The target was a DUF4442 domain-containing protein from Pseudomonadota.

Target sequence: MSSFLAPYNRLRGIPFGRRLFSLGVGWRAPYFASIRPYVAEYRSGYAEVRIADRRAVRNHIGTVHAIALCNLAELCAGLVVDSLMPAQLRWIPQGMTVKYLRKASGTLTGKCHLDPSAVREGSVILPVQVFNAAGELVFEAAIDFYVSQRK

Starting minibinder sequence: GDEEIAALYVEVAAAALKDVKKDKGLPDSVKDSDIPISDDEFIAFVQKVLDRKGIKISAVDFLGLWFDAPENLANQ

This is the structural model for those sequences.
């Protein structure tokens, strides 16, 4: 069973439910809290996460730090892979390949989709795209998850 | 139990939403998803509601009551 999708579905229909879910992710996974993510959409096989362009996530040039973008992408992919994983399977990240395509500034939106038919034991690759407020693609990642049987 | 915690959460969140709308001069019809509010602002409004209700825990700890961490996300 997904550890995050059921809570998200319970929370999204009440006042500030999506924000409370998003803060809860940071409570349970503290490093994700460093980018202060907002999970704007979340359903089986899809996640959309936003981060604000804050001083704490900027590099010395004033754009959003490459590692903050990696953090955002891993959160998106983690939510998606979790939403598709049946109770008998588990997953763990084992790699990430990234491309920095455009300077990242302003509000950034990470999007991840995976077709349920792609879930299998072994390596499952989840693509993540990050867009700026103008809808331009600024970053992409391919996150490799190792899927195996639960003991 | 869990029903009591869920009811308390709804009560606190609804009160915080009213406070946010009043603070920002927004009509009651505005949806929470359309309100521009930072995490820090939101936590502060939740804390004010908890304080007003005499609930002696931090807003962060209150919000954390809603989650069991999945093993997999904890490994990231």
């Amino acid at each position: 069973m997904s550890s995050f999708l059921a809570p998200y579905n319970r929370l999204r229909g009440i006042p500030f439910g999506r924000r409370l879910f998003s803060l809860g992710v940071g409570w349970r996974a503290p490093y994700f809290a460093s980018i202060r993510p907002y999970v704007a959409e979340y359903r089986s096989g899809y996640a959309e996460v936003r981060i604000a362009d804050r001083r704490a996530v900027r590099n010395h040039i004033g754009t959003v730090h490459a590692i903050a973008l990696c953090n955002l992408a891993e959160l998106c992919a983690g939510l998606v892979v979790d939403s598709l994983m049946p109770a008998q399977l588990r997953w763990i990240p084992q790699g990430m390949t990234v491309k920095y395509l455009r300077k990242a500034s302003g509000t950034l939106t990470g999007k991840c989709h995976l077709d349920p038919s792609a879930v299998r034991e072994g390596s499952v690759i989840l693509p993540v795209q990050v867009f700026n407020a103008a809808g331009e693609l600024v970053f992409e990642a391919a996150i490799d998850f190792y899927v195996s049987q639960r003991k | 139990g869990d029903e009591e915690i869920a009811a308390l959460y709804v009560e606190v969140a609804a009160a915080a939403l009213k406070d946010v709308k009043k603070d920002k001069g927004l009509p009651d019809s505005v949806k929470d998803s359309d309100i521009p509010i930072s995490d820090d602002e939101f936590i502060a409004f939740v804390q004010k509601v908890l304080d007003r209700k005499g609930i002696k825990i931090s807003a962060v700890d209150f919000l954390g009551l809603w989650f069991d961490a999945p093993e997999n996300l904890a490994n990231q």

All structures here were computed, and every effect on binding is a prediction drawn from them, not a measurement.

## Round 1: Positions 17 and 61

Mutating binder leucine 17 to valine and aspartate 61 to glutamate reduced predicted target engagement relative to the start. Leu17 had rested against target Pro15 and Phe16, and Asp61 against target Trp27. The variant could not be placed reliably on the target, so its contacts offered no explanation. The starting sequence remained the working design.

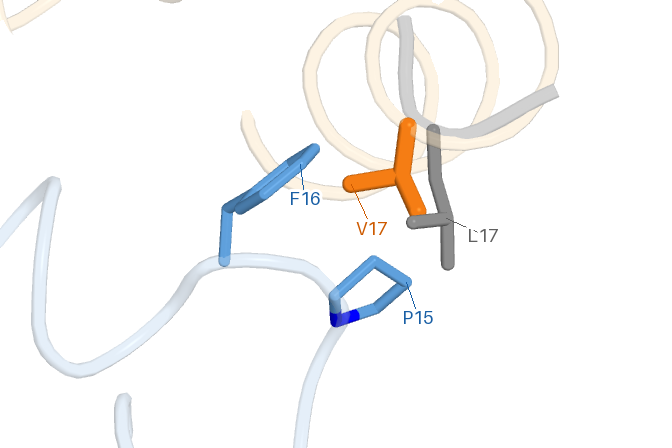
Leucine 17 to valine, overlaid on the earlier pose, with the old side chain gray, the new one orange and target Pro15 and Phe16 blue. In every panel, a dashed line is a polar contact in that particular model; only those that persist from model to model count as bonds in the text.

## Round 2: Positions 40 and 69

Within the binder, changing aspartate 40 to leucine and alanine 69 to isoleucine left predicted affinity about the same. Uncharged Leu40 gave up a salt bridge to target Arg36, and Ile69 found no steady partner. A few contacts elsewhere also lapsed, without evident net cost. Neither mutation was kept.

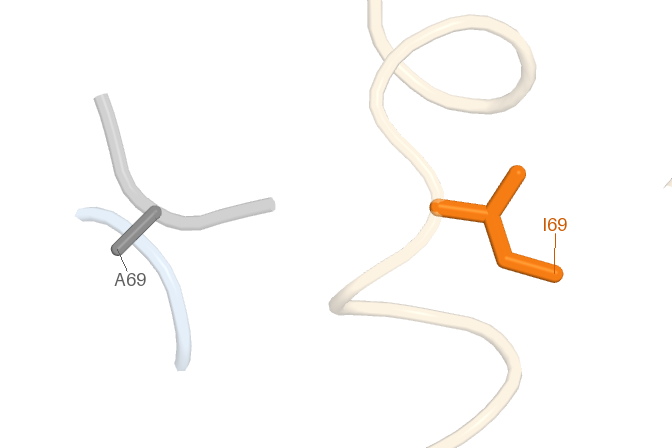
Alanine 69 to isoleucine, with the old binder overlaid on the new pose.

## Round 3: Position 60

By the model's reckoning, the valine 60 to isoleucine variant bound about as well as the working design. Val60 had packed against target Trp27, whereas the larger isoleucine only grazed it, and the backbone of binder Gly64 lost its hydrogen bond to that residue. Valine was retained.

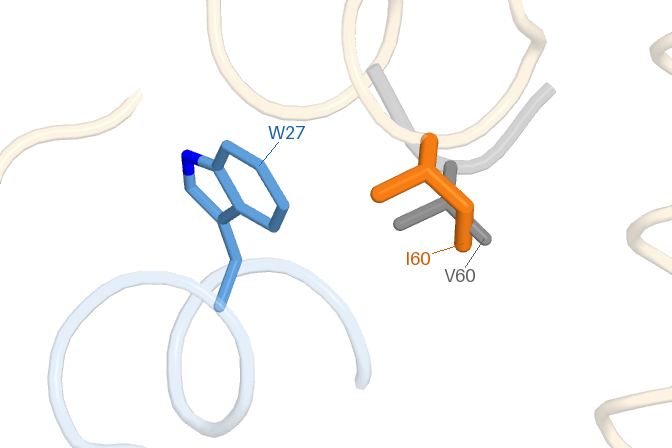
Valine 60 to isoleucine beside target Trp27.

## Round 4: Position 69

Relative to the working design, alanine 69 to valine made the predicted interaction neither stronger nor weaker. Valine settled against target Arg28, which alanine had scarcely reached, but this added contact apparently counted for little. Alanine stayed.

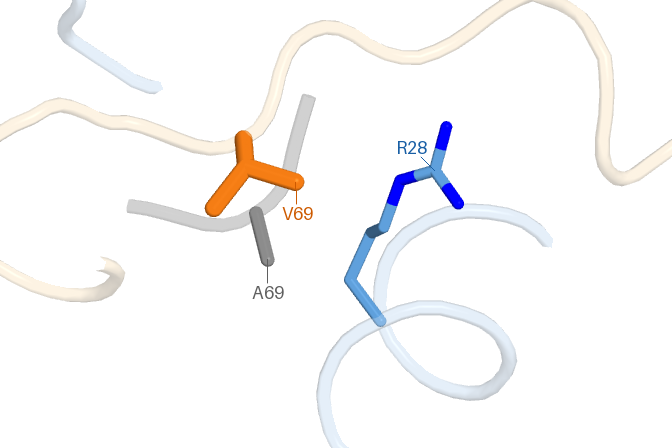
Alanine 69 to valine beside target Arg28.

## Round 5: Position 67

Phenylalanine 67 to valine, in the binder's third helix, produced modelled binding equivalent to that of the working design. Phe67 had touched target Phe4, Pro7, Phe21, Gly24 and Arg28, while valine reached only the last two. Binder Trp66 meanwhile gained contacts with target Leu20, Phe21 and Gly24, which may have compensated. The mutation was set aside.

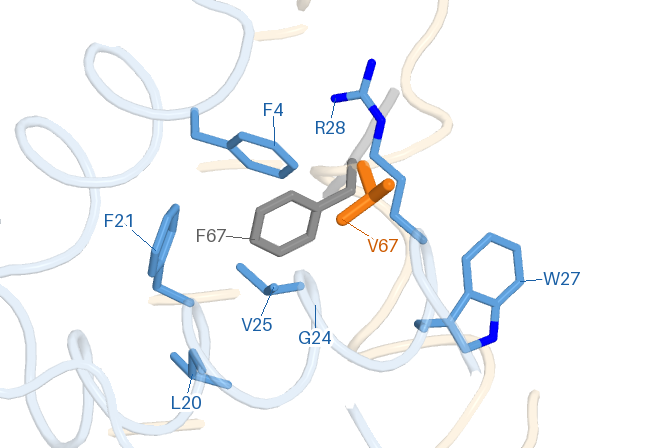
Phenylalanine 67 to valine among target residues including Phe4, Phe21, Gly24 and Arg28.

## Round 6: Positions 33 and 70

With serine 33 changed to tyrosine and proline 70 to leucine, predicted binding improved greatly over the working design. Neither original residue had made steady contact. Now Tyr33, in a binder loop, lay against target Arg18, and Leu70, in the third helix, met target Leu11. The pose shifted too, bringing binder Trp66 and Phe67 onto target Leu20 while some other packing was lost.

An aromatic ring can lie along an arginine side chain, and replacing proline can relieve strain in a helix. Either effect could have helped, but the mutations were not tested separately. Both entered the working design.

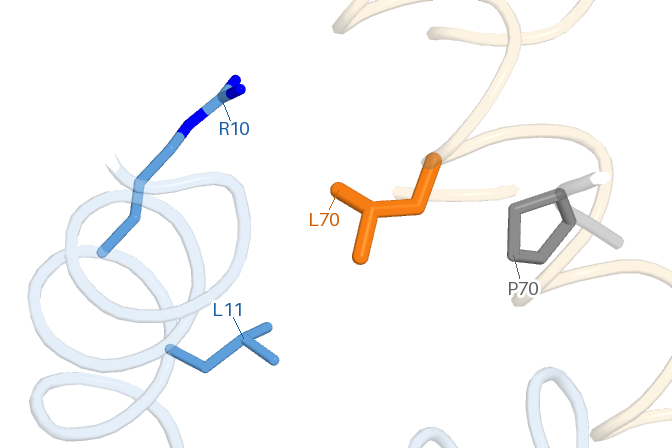
Proline 70 to leucine near target Arg10 and Leu11, with the old binder overlaid on the new pose.

## Round 7: Positions 32 and 66

The effect of aspartate 32 to glutamate with tryptophan 66 to phenylalanine was to reduce computed engagement relative to the working design. In the binder loop, Glu32 preserved the hydrogen bond to the backbone of target Phe16 but lost contact with the adjacent Pro15. Phe66 touched target Leu11 and Leu20, as tryptophan had. The longer acid may have fitted the target's loop less well, although either mutation could have been responsible. Both were dropped.

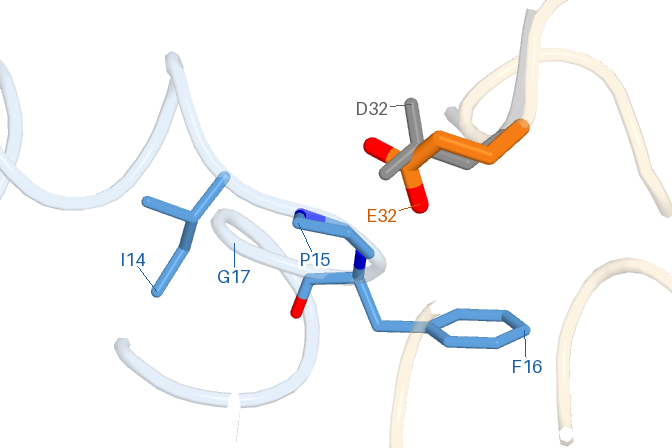
Aspartate 32 to glutamate beside target Ile14, Pro15, Phe16 and Gly17.

## Round 8: Position 64

Within the binder, changing glycine 64 to lysine greatly increased predicted affinity. Glycine had hardly reached target Trp27, whereas lysine packed against it. Binder Tyr9 also gained a hydrogen bond to the backbone of target Phe16, and binder Leu63 and Phe67 gained contact with target Leu20 and Leu11, respectively.

The hydrocarbon portion of lysine can cover an aromatic face, and most residues support a helix better than glycine does, so both packing and helix stability plausibly contributed. Lys64 was carried forward.

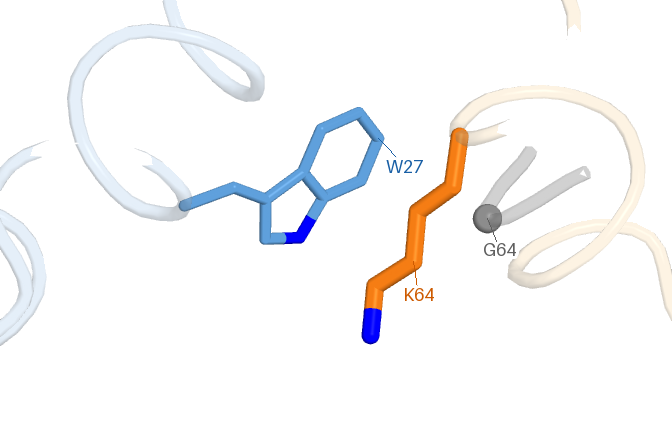
Glycine 64 to lysine beside target Trp27.

## Round 9: Positions 20 and 70

By the model's reckoning, the variant combining valine 20 to isoleucine with leucine 70 to phenylalanine was a weaker binder than the working design. Ile20 still met target Phe16, and Phe70 added target Pro7 to the existing contacts with Arg10 and Leu11. However, binder Ile37 lost target Phe16, and binder Phe67 lost target Leu11 and Phe21. Extra bulk at either site may have displaced these neighbours. Neither mutation was adopted.

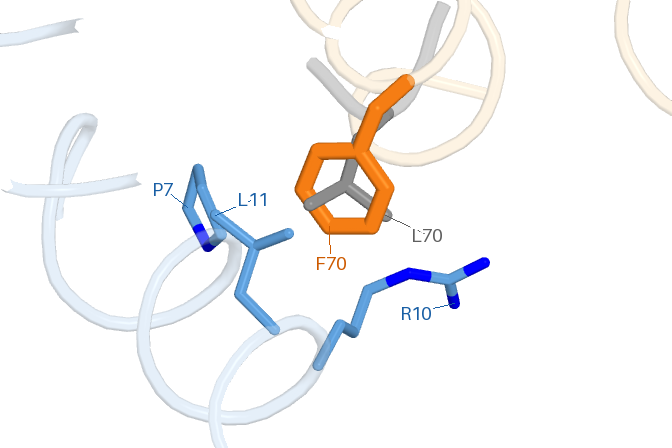
Leucine 70 to phenylalanine near target Pro7, Arg10 and Leu11.

## Round 10: Position 66

Relative to the working design, tryptophan 66 to serine made the predicted interaction stronger. Tryptophan had contacted target Leu11, Ile14 and Leu20, while serine merely brushed the last of these. In exchange, binder Leu70 reached target Ile14 and binder Ala74 reached target Arg10. Removing the large ring may have let the end of the third helix settle closer, suggesting that a residue can make contacts and still be in the way. Ser66 joined the working design.

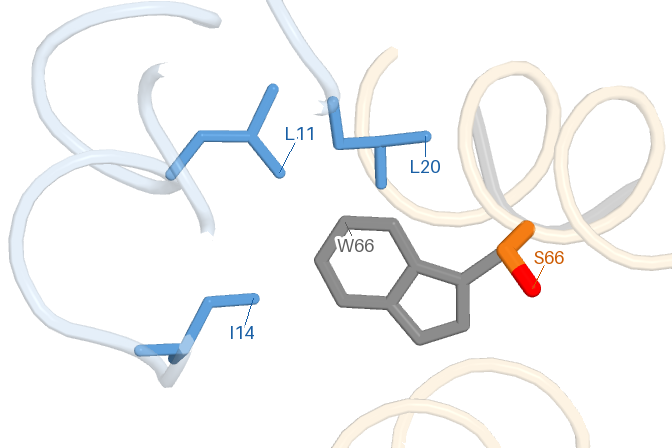
Tryptophan 66 to serine near target Leu11, Ile14 and Leu20.

## Round 11: Position 75

Asparagine 75 to threonine, near the binder's C terminus, produced computed binding equivalent to that of the working design. Asparagine had only skimmed target Ser2, Ser3, Ala6 and Pro7, and threonine made no lasting contact, so there was probably little to lose. Asn75 remained.

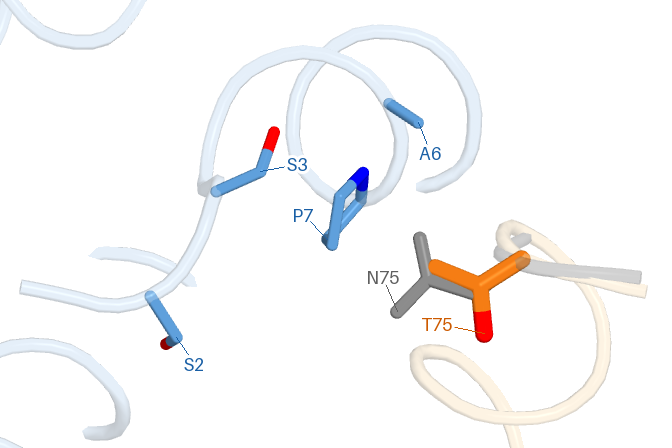
Asparagine 75 to threonine near target Ser2, Ser3, Ala6 and Pro7.

## Round 12: Position 64

When lysine 64 was mutated to tryptophan, predicted binding held steady against the working design. Both side chains leaned on target Trp27. Their similar performance suggested that the advantage over glycine came from having a substantial side chain here, with no particular need for positive charge. Lysine was kept.

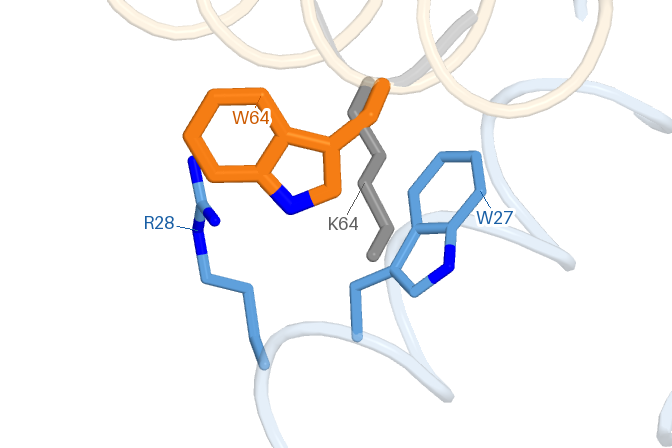
Lysine 64 to tryptophan beside target Trp27 and Arg28.

## Round 13: Position 66

Mutating serine 66 to glutamate left modelled engagement comparable to that of the working design. Serine's glancing contact with target Leu20 disappeared, and glutamate established nothing stable in its place. The position evidently did not need to touch the target, and Ser66 stayed.

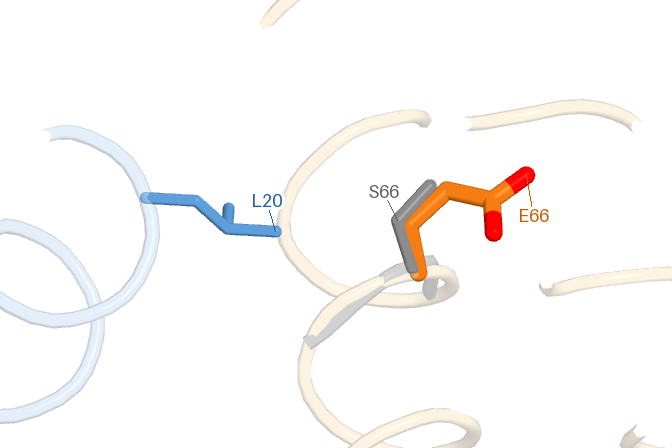
Serine 66 to glutamate near target Leu20.

## Round 14: Position 70

Within the binder, changing leucine 70 to serine did not appreciably alter expected affinity. Serine kept the contact with target Leu11 but not Ile14, and binder Ala74 parted from target Arg10. Since these were the contacts gained in round 10, they were unlikely to explain that improvement alone. The result also suggested that leucine's hydrophobic bulk was dispensable in this setting. The working design nevertheless retained Leu70.

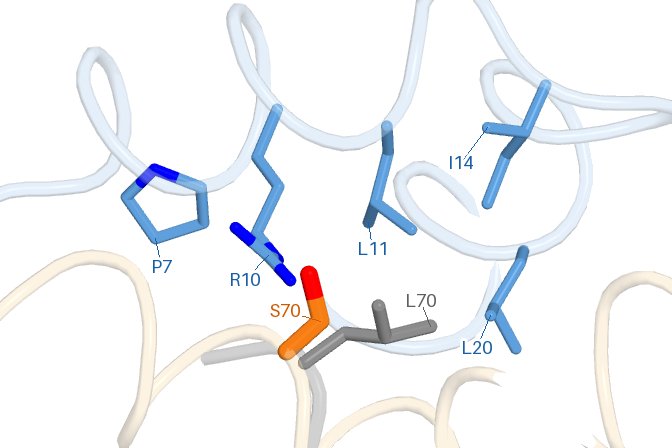
Leucine 70 to serine among target residues including Arg10, Leu11 and Ile14.

## Round 15: Position 39

By the model's reckoning, the aspartate 39 to glutamate variant was as good a binder as the working design. From the second helix, Asp39 had formed a salt bridge with target Arg19. The longer glutamate paired with target Arg36 instead, while touching target Arg19 and Leu23. One charge pair seemingly substituted for another, and aspartate was left in place.

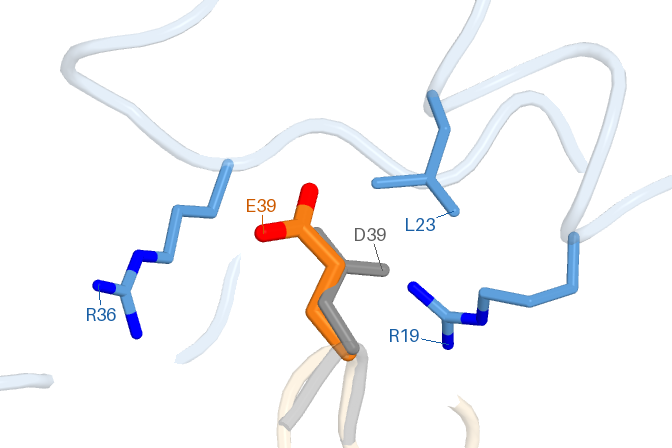
Aspartate 39 to glutamate near target Arg19, Leu23 and Arg36.

## Round 16: Position 67

Relative to the working design, phenylalanine 67 to methionine made the modelled interaction neither stronger nor weaker. Methionine preserved the hydrophobic contacts with target Leu11, Leu20 and Phe21 but gave up Gly24, Trp27 and Arg28. As with valine earlier, an aromatic ring appeared unnecessary. The mutation was not carried forward.

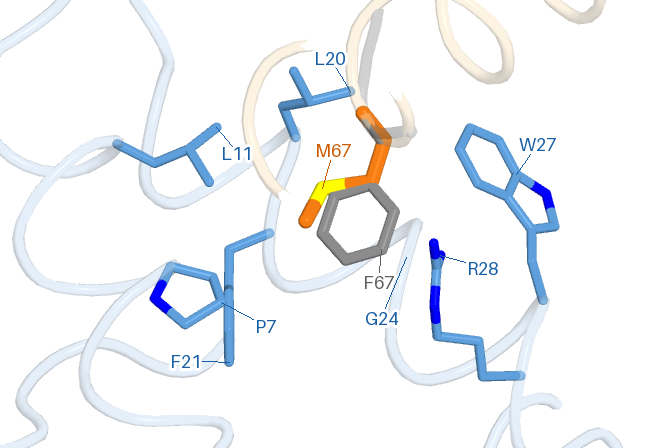
Phenylalanine 67 to methionine among target residues including Leu11, Leu20, Phe21 and Trp27.

## Round 17: Positions 16 and 23

Alanine 16 to valine and aspartate 23 to glutamate, both in the binder's first helix, produced predicted binding equivalent to that of the working design. Val16 packed against target Phe16 more fully than alanine had, but binder Val20 and Ile37 lost that ring, perhaps cancelling the gain. Neither acid at position 23 engaged the target steadily. Both mutations were set aside.

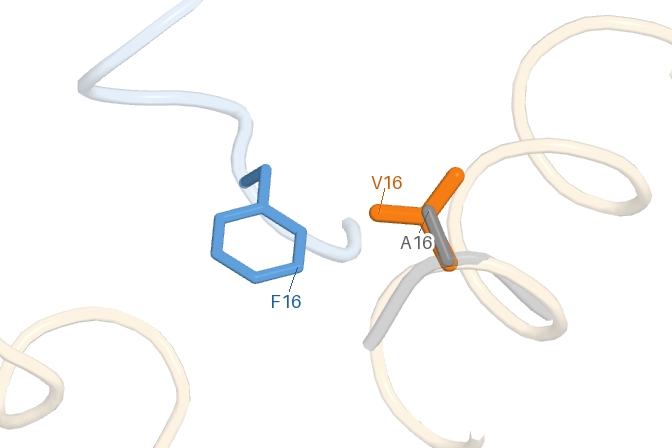
Alanine 16 to valine beside target Phe16.

## The resulting design

The best design overall was the one from round 10, which was predicted to bind far better than the start. It carried serine 33 to tyrosine, glycine 64 to lysine, tryptophan 66 to serine and proline 70 to leucine.

Final sequence: GDEEIAALYVEVAAAALKDVKKDKGLPDSVKDYDIPISDDEFIAFVQKVLDRKGIKISAVDFLKLSFDALENLANQ

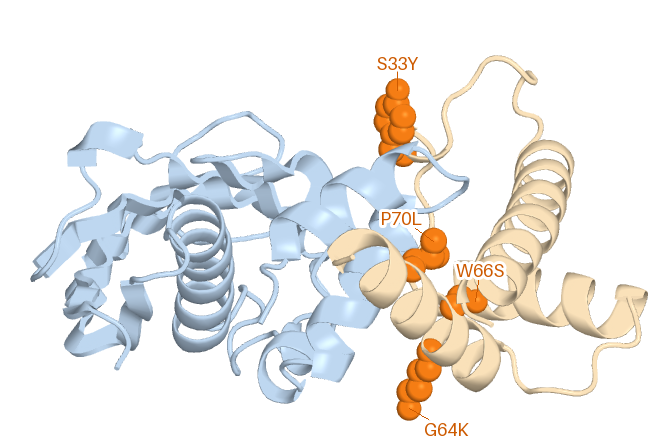
The final complex, with the target pale blue, the binder pale orange and the side chains that differ from the start shown as orange spheres.

The predictions favored a binder that covered the target's hydrophobic surface and paired acids with its nearby arginines. Binder Tyr9, Val10, Ala13, Leu17, Val20, Ile37 and Phe42 surrounded the target loop from Ile14 to Phe16, with binder Tyr9 and Asp32 hydrogen bonding to its backbone. Binder Leu63, Phe67 and Leu70 covered the patch around target Leu11 and Leu20. Salt bridges joined binder Asp39 to target Arg19, binder Asp40 to target Arg36, and binder Asp68 and Glu71 to target Arg28, although the first two appeared individually replaceable. Many of these positions were never varied, so their importance rested on modelled contacts alone.

The clearest predicted preferences in the binder were for a side chain at 64 long enough to lie on target Trp27, a polar residue such as serine or glutamate at 66, and tyrosine at 33 together with leucine or serine in place of proline at 70. Position 67 accepted hydrophobic residues of several sizes. The predictions argued against glycine at 64 and tryptophan at 66. They also disfavored Val17 with Glu61, Glu32 with Phe66, and Ile20 with Phe70, each tested only as a pair.